User: The target is a PIN domain nuclease from the Patescibacteria group, possibly one domain of a larger protein, and the binder is an 86-residue minibinder.

Target sequence: MVKSKRYLLDTHIFIWWLSDDPRLSTSYRKILTQGENTVYLSIASIWEMYLKQESGKLKFPKELEKIIGKTGFVLLPISFTHLSRLSQLPKLHKDPFDRILIAQAQVEKLVFITDDKKIRQYL

Starting binder: MTEEQREIVARFRREADELIADFEYYVARGEPEKGPSKNLIELTLERARRAYRRAGLLGSPEFRELERAVEELLRANREARRRAAQ

Co-folded model of the target and the binder:
């Protein structure tokens, strides 16, 4: 019996995967590359990537939307339910993008893929 | 082959051809690092493998042709990026 799990990507995990960055752990790379799991990518992560590109902190291909379409990753919009959960999170973490991702993972019951130990405290 | 099987074959042949075309475009411009990443190429093959398995096509010549093309792309991509790093 094949078990598939539903995952939500942290923004830098997606960036590392996209660029074949060796900082991405082998176990996470396998989860994302196997094709058997449902992998969600939040619109909040895309927003964060464009902000970083605008400020010169990140470069990525102009064809990002086309690339995402080829991955089969599911683009996850932000809902009022996500924002409501965000407002209820303990204020232990200051990055607004990480906080909305945590809220989305909780609401949608997704396994959050991150190497940030602070974020794991919420999960 | 059924209509569903033909659609799976056509879909992943198209996806593989697009990856190859993107790779060749950037290699021709001396920018292989801007082409498809190893992870994206591998994911495409694994997605195809799953779809072919579910459709009963995993042992088919169509899958072997697809797998061969994608493996060659992975090899060529690795070589091109290695040369660009010198």
């Amino acid at each position: 019996m094949v078990k598939s799990k539903r995952y939500l990507l942290d923004t830098h995990i997606f960036i590392w995967w996209l660029s074949d960055d060796p900082r991405l752990s082998t176990s996470y790379r396998k989860i994302l590359t196997q094709g058997e799991n449902t992998v969600y990518l939040s619109i909040a992560s895309i927003w964060e990537m464009y902000l970083k590109q605008e400020s010169g902190k990140l470069k990525f291909p102009k064809e990002l939307e086309k690339i995402i379409g080829k991955t089969g990753f599911v683009l996850l919009p932000i809902s009022f339910t996500h924002l409501s959960r965000l407002s209820q999170l303990p204020k232990l973490h200051k990055d607004p993008f990480d906080r909305i991702l945590i809220a989305q993972a909780q609401v949608e019951k997704l396994v959050f893929i991150t190497d940030d130990k602070k974020i794991r405290q919420y999960l | 082959m059924t209509e569903e099987q033909r659609e799976i074959v056509a879909r992943f042949r198209r996806e593989a051809d697009e990856l190859i075309a993107d790779f060749e475009y950037y290699v021709a411009r001396g920018e292989p690092e801007k082409g498809p990443s190893k992870n994206l190429i591998e994911l495409t093959l694994e997605r195809a493998r799953r779809a072919y398995r579910r459709a009963g096509l995993l042992g088919s010549p169509e899958f072997r042709e697809l797998e061969r093309a994608v493996e060659e792309l992975l090899r060529a991509n690795r070589e091109a990026r290695r040369r660009a790093a010198q």

Where does it sit?

Advisor: The site spans the target's helical residues W17, L18, R29, L32, T33, I67, K70 and T71, and loop residues D20, Q34, G35, E36, G72 and F73. All structures and binding outcomes here come from computation, not measurement.

User: The starting binder is the current lead. Its loop residue S37 hydrogen-bonds to the backbone of target L18. What does the mutation S37N do?

Advisor: This candidate is predicted to bind far more weakly. Asparagine keeps that bond, but binder K38 and N39 lose hydrogen bonds to target D20. Despite a new K38 salt bridge there, the larger side chain probably unsettles its neighbours.

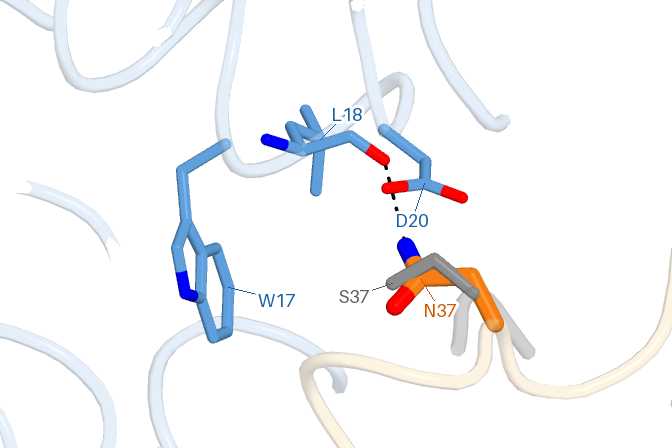
S37N near target W17, L18 and D20, with the old side chain gray, the new one orange and target residues blue. In every panel, a dashed line is a polar contact in that particular model; a bond that most other predictions lack is treated as absent in the text.

User: In the binder's second helix, L40 packs against target W17, K70 and T71, and E46 against Q34. What about L40I with E46S?

Advisor: The pair is predicted to be deleterious. I40 trades K70 and T71 for target L18, while S46 keeps Q34 and hydrogen-bonds to the G35 backbone. Isoleucine's early branching may fit poorly, though either mutation could be responsible.

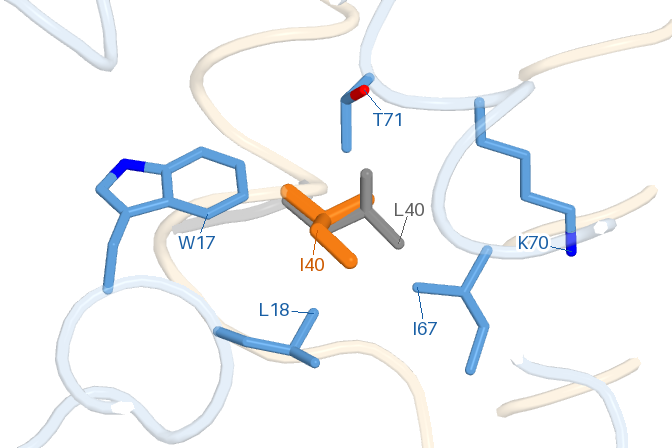
L40I with target W17, L18, K70 and T71.

User: Binder K38, in the second helix, bonds through its backbone to target D20 and lies near R29. How does K38Q fare?

Advisor: It is predicted to bind more tightly and becomes the current lead. Q38 keeps the backbone bond and packs against D20, while binder R53 gains a salt bridge to target E36. Neutral glutamine probably relieves repulsion from the positive R29.

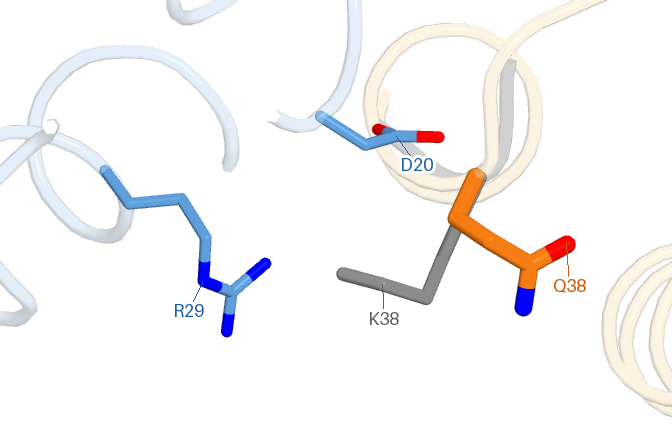
K38Q with target D20 and R29.

User: Next door, N39 rests against target W17 and R29 and hydrogen-bonds to D20, R29 and the W17 backbone. And N39Y?

Advisor: The mutation is predicted to be strongly deleterious, and the binder can no longer be placed reliably. A bulky ring probably cannot reproduce the small amide's hydrogen bonds.

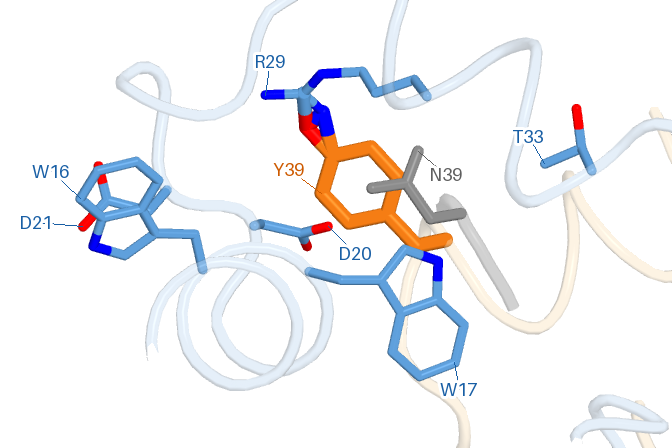
N39Y with target W17, D20 and R29.

User: Binder S37 bonds to the target's L18 backbone, and L43, in the second helix, nestles against W17, T33, T71 and F73. What of S37L with L43V?

Advisor: Much weaker binding is predicted. L37 has no lasting contact, V43 reaches only T71, and binder Q38 and N39 lose their backbone bonds to target D20. Losing the hydroxyl and underfilling the hydrophobic patch could both contribute.

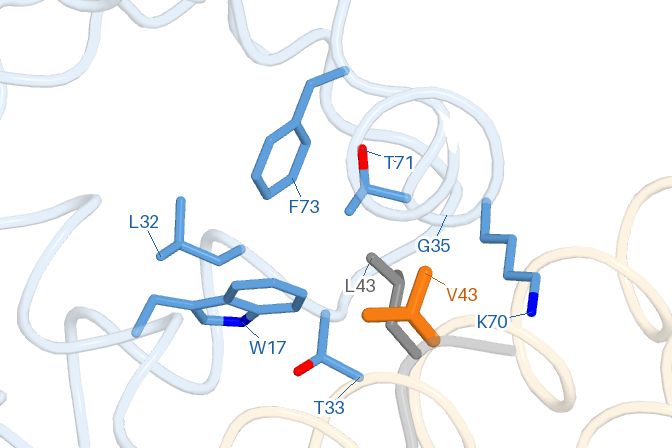
L43V with target W17, T33, T71 and F73.

User: Binder E18, in the first helix, forms a salt bridge with target K70, and E42, in the second, with R29. Suppose we make E18R and E42R?

Advisor: The candidate is predicted to bind more weakly. R18 loses steady contact, R42 only grazes T33, and binder N39 loses its bond to R29. Positive charges likely suit these basic neighbours poorly.

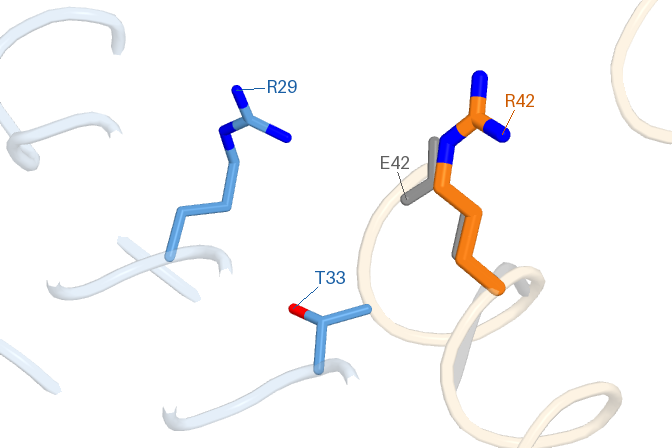
E42R with target R29 and T33.

User: Binder E15, in the first helix, has no lasting target contact. R50, in the second, bonds to target G35's backbone and both packs and pairs with E36. What about E15L with R50V?

Advisor: Together they are predicted to be beneficial, and both carry forward in the current lead. L15 packs against target K70, and V50 against G35 and E36. Binder E18 swaps its K70 salt bridge for packing, and R47 settles against target T71. Added nonpolar contact may outweigh the lost polar bonds, but neither mutation can be credited alone.

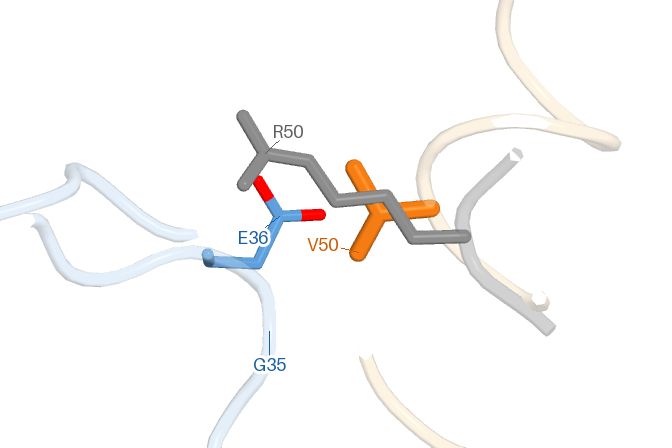
R50V with target G35 and E36.

User: Binder D22, in the first helix, pairs with target K70, while L43 covers the patch around W17 and F73. And D22A with L43Y?

Advisor: This combination is predicted to bind far more weakly. A22 gives up the salt bridge. Y43 keeps leucine's partners and adds target L32, but binder E42 and R47 lose packing on T33 and T71. The missing charge, crowding by the ring, or both may be responsible.

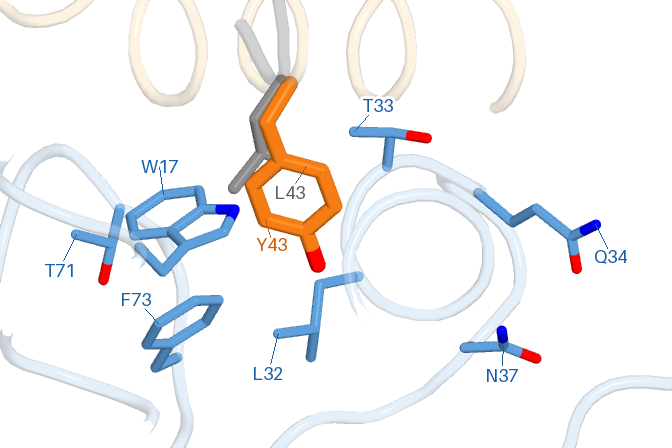
L43Y with target W17, L32, T33, T71 and F73.

User: Binder N39 bonds to target W17, D20 and R29, and R53, further along that helix, pairs with E36. How do N39L and R53K do?

Advisor: They are predicted to be strongly deleterious. L39 packs against W17 and D20 but retains only its backbone hydrogen bond, and K53 loses E36. Leucine is close to asparagine in size, so missing polarity is a plausible cause, alongside the lost salt bridge.

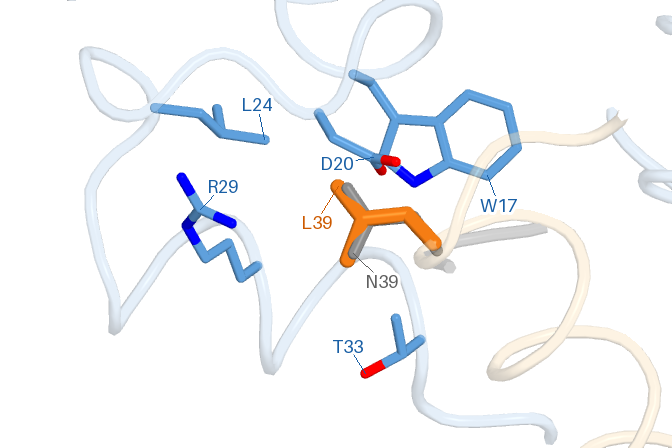
N39L with target W17, D20 and R29.

User: Binder L40 touches target W17, K70 and T71, while R47, two turns along, bonds to the K70 backbone and leans on T71. What happens with L40I and R47H?

Advisor: The prediction is much weaker binding. I40 again shifts toward target L18, H47 touches only G35, and binder L15 and E18 leave K70. The pair seems to loosen the hold around K70 and T71.

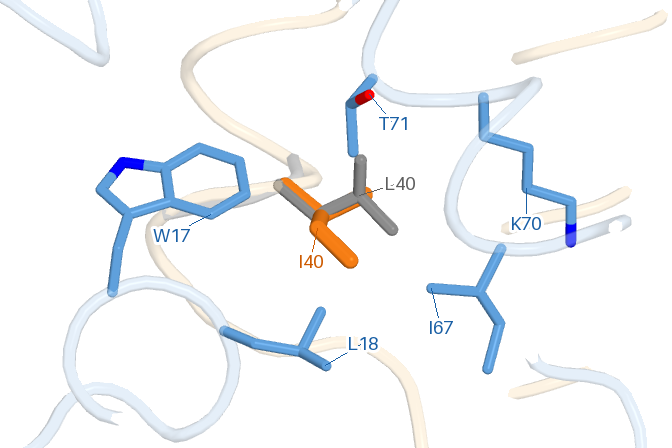
L40I with target W17, L18, K70 and T71.

User: Binder S37 bonds to target L18, and N39 to W17, D20 and R29. What about S37H with N39F?

Advisor: These are predicted to be highly deleterious, and no dependable binding arrangement emerges. Rings probably fit badly where small polar residues sat, though their effects cannot be separated.

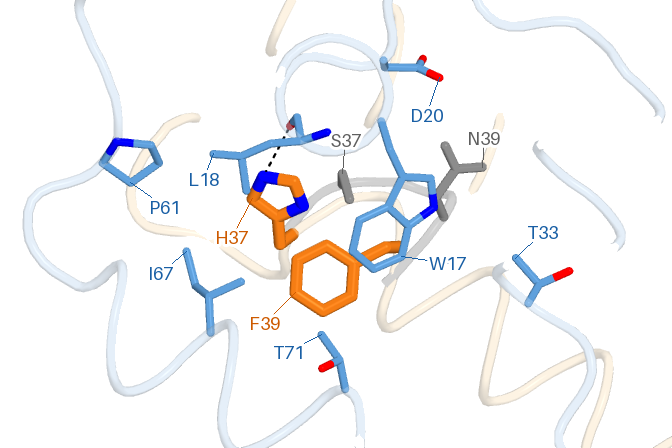
S37H and N39F with target W17, L18 and D20.

User: Given N39's bonds to target D20 and R29, what does N39R do?

Advisor: It is predicted to bind far more weakly, with the binder's position uncertain. Arginine could in principle pair with D20, but it is probably too long and brings positive charge near R29.

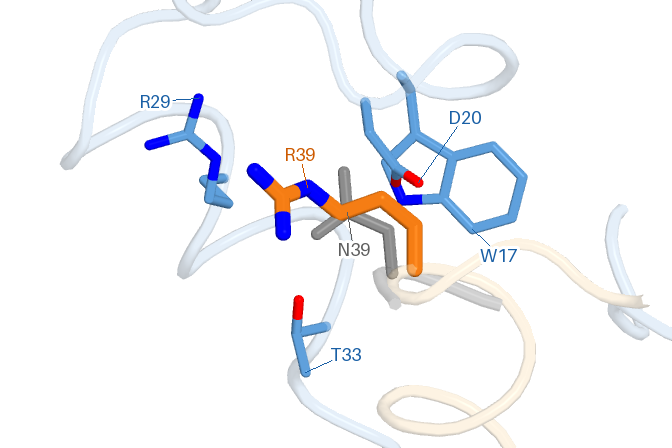
N39R with target W17, D20 and R29.

User: Binder F23, in the first helix, makes no regular target contact, and Q38 packs against and bonds to target D20. And F23H with Q38K?

Advisor: Weaker binding is predicted. H23 also stays clear of the target. K38 puts positive charge back beside R29, and binder R81, in the third helix, loses a salt bridge to D20. This fits the earlier predicted gain from glutamine, though H23 may contribute.

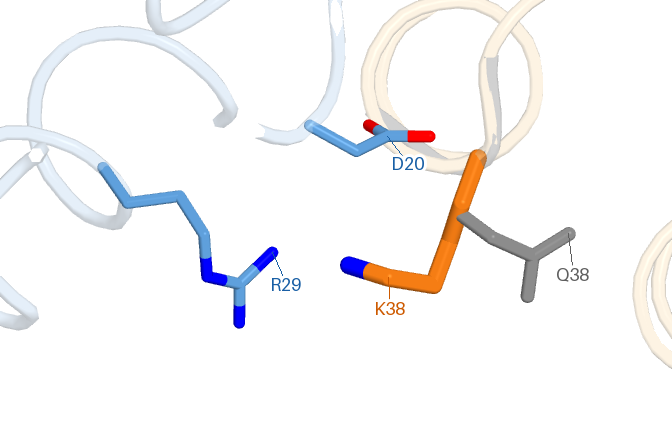
Q38K with target D20 and R29.

User: Binder E18 now packs against target K70, and R53 pairs with E36. What of E18R with R53E?

Advisor: The candidate is predicted to bind more weakly. R18 and binder L15 both lose K70, and E53 sits near the equally negative E36. Each reversal plausibly introduces repulsion.

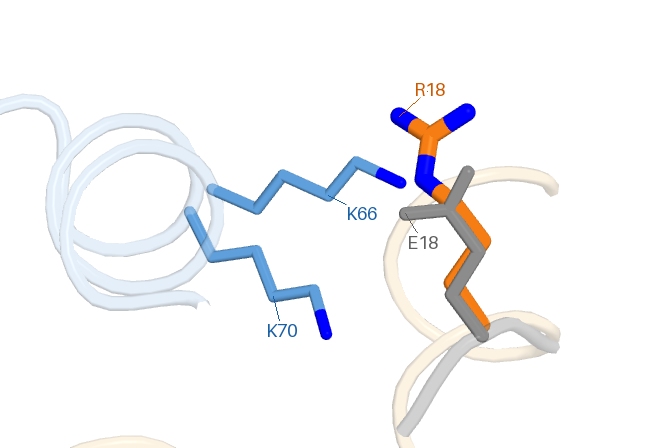
E18R with target K66 and K70.

User: Binder A16, in the first helix, has no consistent target contact. How does A16V fare?

Advisor: It is predicted to be neutral, so the current lead stays. V16 does not engage the target either. Binder L15 and E18 lose their packing on target K70, suggesting those contacts are not decisive.

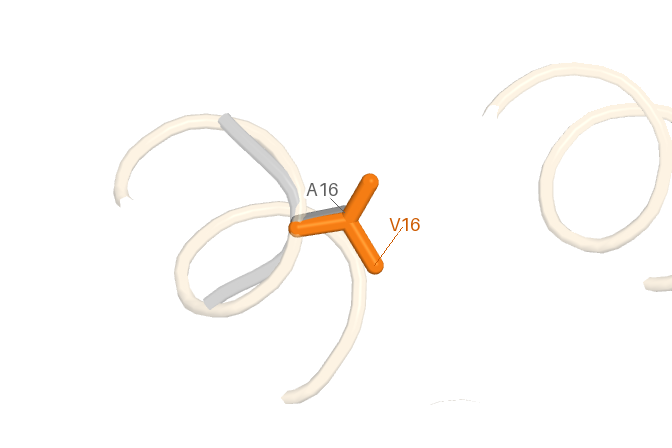
A16V, with no target residue close enough to be drawn.

User: Binder L15 touches target K70, and N39 bonds to W17, D20 and R29. Suppose we make L15V and N39K?

Advisor: Far weaker binding is predicted, and the model settles on no trustworthy placement. Lysine is the likelier cause, being long and positive like arginine at that position, but L15V is not tested alone.

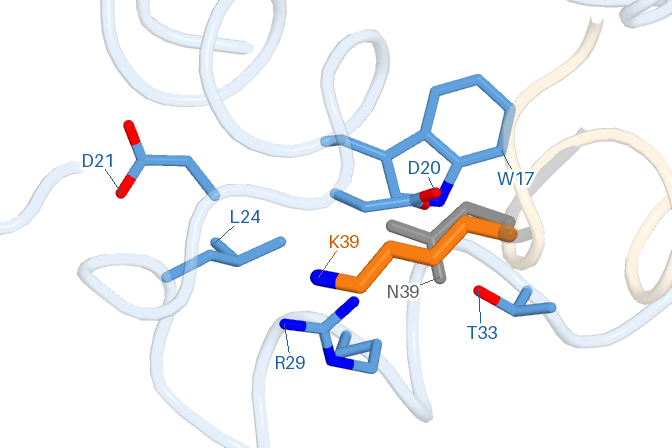
N39K laid onto the earlier design's pose, with target W17, D20 and R29.

User: With L15 and V50 in place, binder N39 still bonds to target W17, D20 and R29. What does N39Y do in this setting?

Advisor: Again it is predicted to be strongly deleterious. This time Y39 packs against target W17, D20, L24 and R29, but its side-chain hydrogen bonds are gone, as is binder S37's bond to L18. Packing apparently cannot replace them.

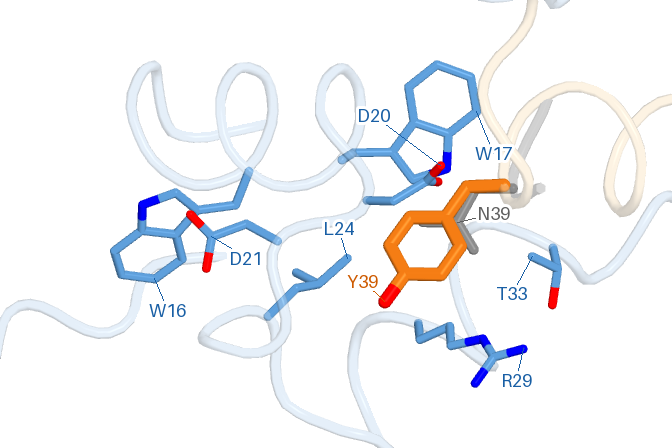
N39Y with target W17, D20, L24 and R29.

User: Binder L40 lies against target W17, K70 and T71, and R47 holds the K70 backbone and touches T71. And L40M with R47Q?

Advisor: The pair is predicted to bind more weakly. M40 keeps leucine's partners and adds target I67, while Q47 bonds to the T71 backbone instead. The contacts do not clearly explain the decline.

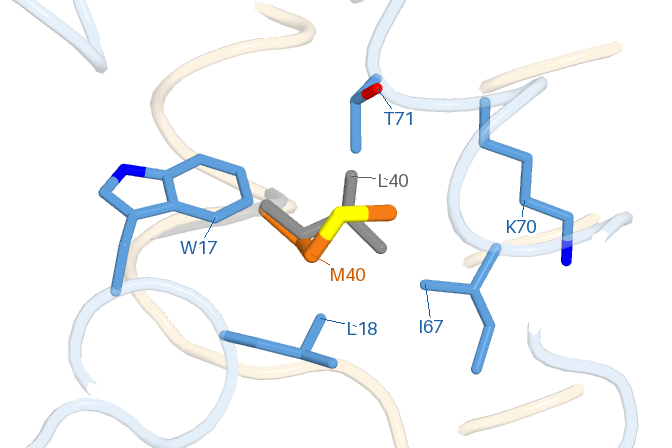
L40M with target W17, I67, K70 and T71.

User: Binder L43 meets target W17, T33, T71 and F73, and R47 meets K70 and T71. What about L43F with R47L?

Advisor: They are predicted to be highly deleterious, leaving the docking unresolved. Phenylalanine may crowd the patch, and leucine's side chain cannot make arginine's hydrogen bond.

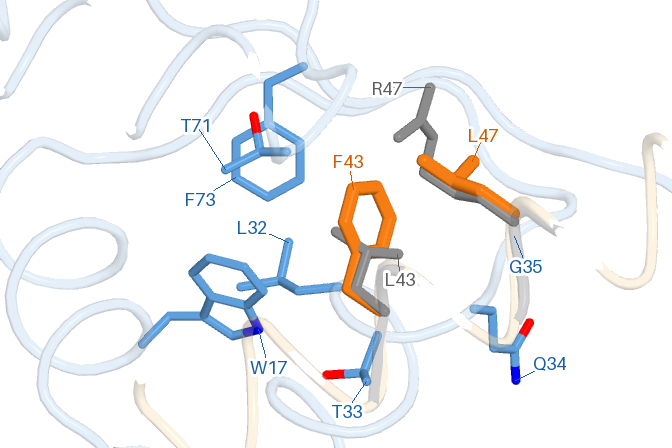
L43F and R47L laid onto the earlier design's pose, with target W17, T33, T71 and F73.

User: Which design is best overall?

Advisor: The one carrying E15L, K38Q and R50V. It is predicted to bind more tightly than the start, with a confidently modelled interface.

Final binder: MTEEQREIVARFRRLADELIADFEYYVARGEPEKGPSQNLIELTLERARVAYRRAGLLGSPEFRELERAVEELLRANREARRRAAQ

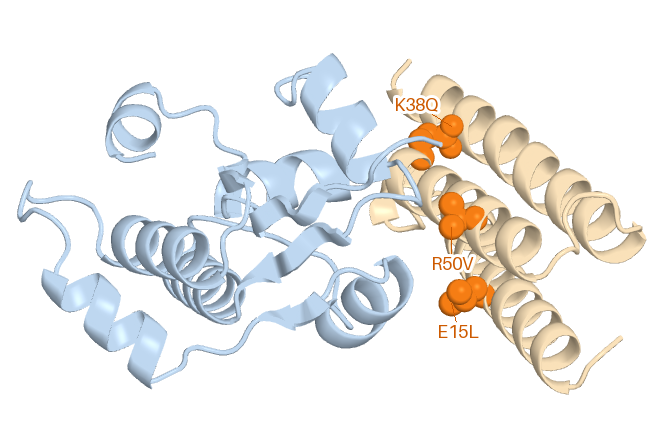
The final complex, target pale blue and binder pale orange, with side chains that differ from the start as orange spheres.

User: What does this target want from a binder?

Advisor: The predictions favor small polar residues at binder positions 37 and 39: serine for target L18's backbone, and asparagine for W17, D20 and R29. Every replacement tried at either comes with a large predicted loss. Between them, neutral glutamine is preferred to lysine.

They also favor leucines at binder 40 and 43 against target W17 and T71, arginine at 47 for the K70 backbone, aspartate at 22 for K70's charge, and arginine at 53 for E36. Leucine at 15 and valine at 50 add packing at the edges. These preferences rest on paired mutations, so each is less certain.

The things to avoid are added positive charge near target R29 or K70, negative charge facing E36, and rings at binder 39 or 43, even when they touch more of the target.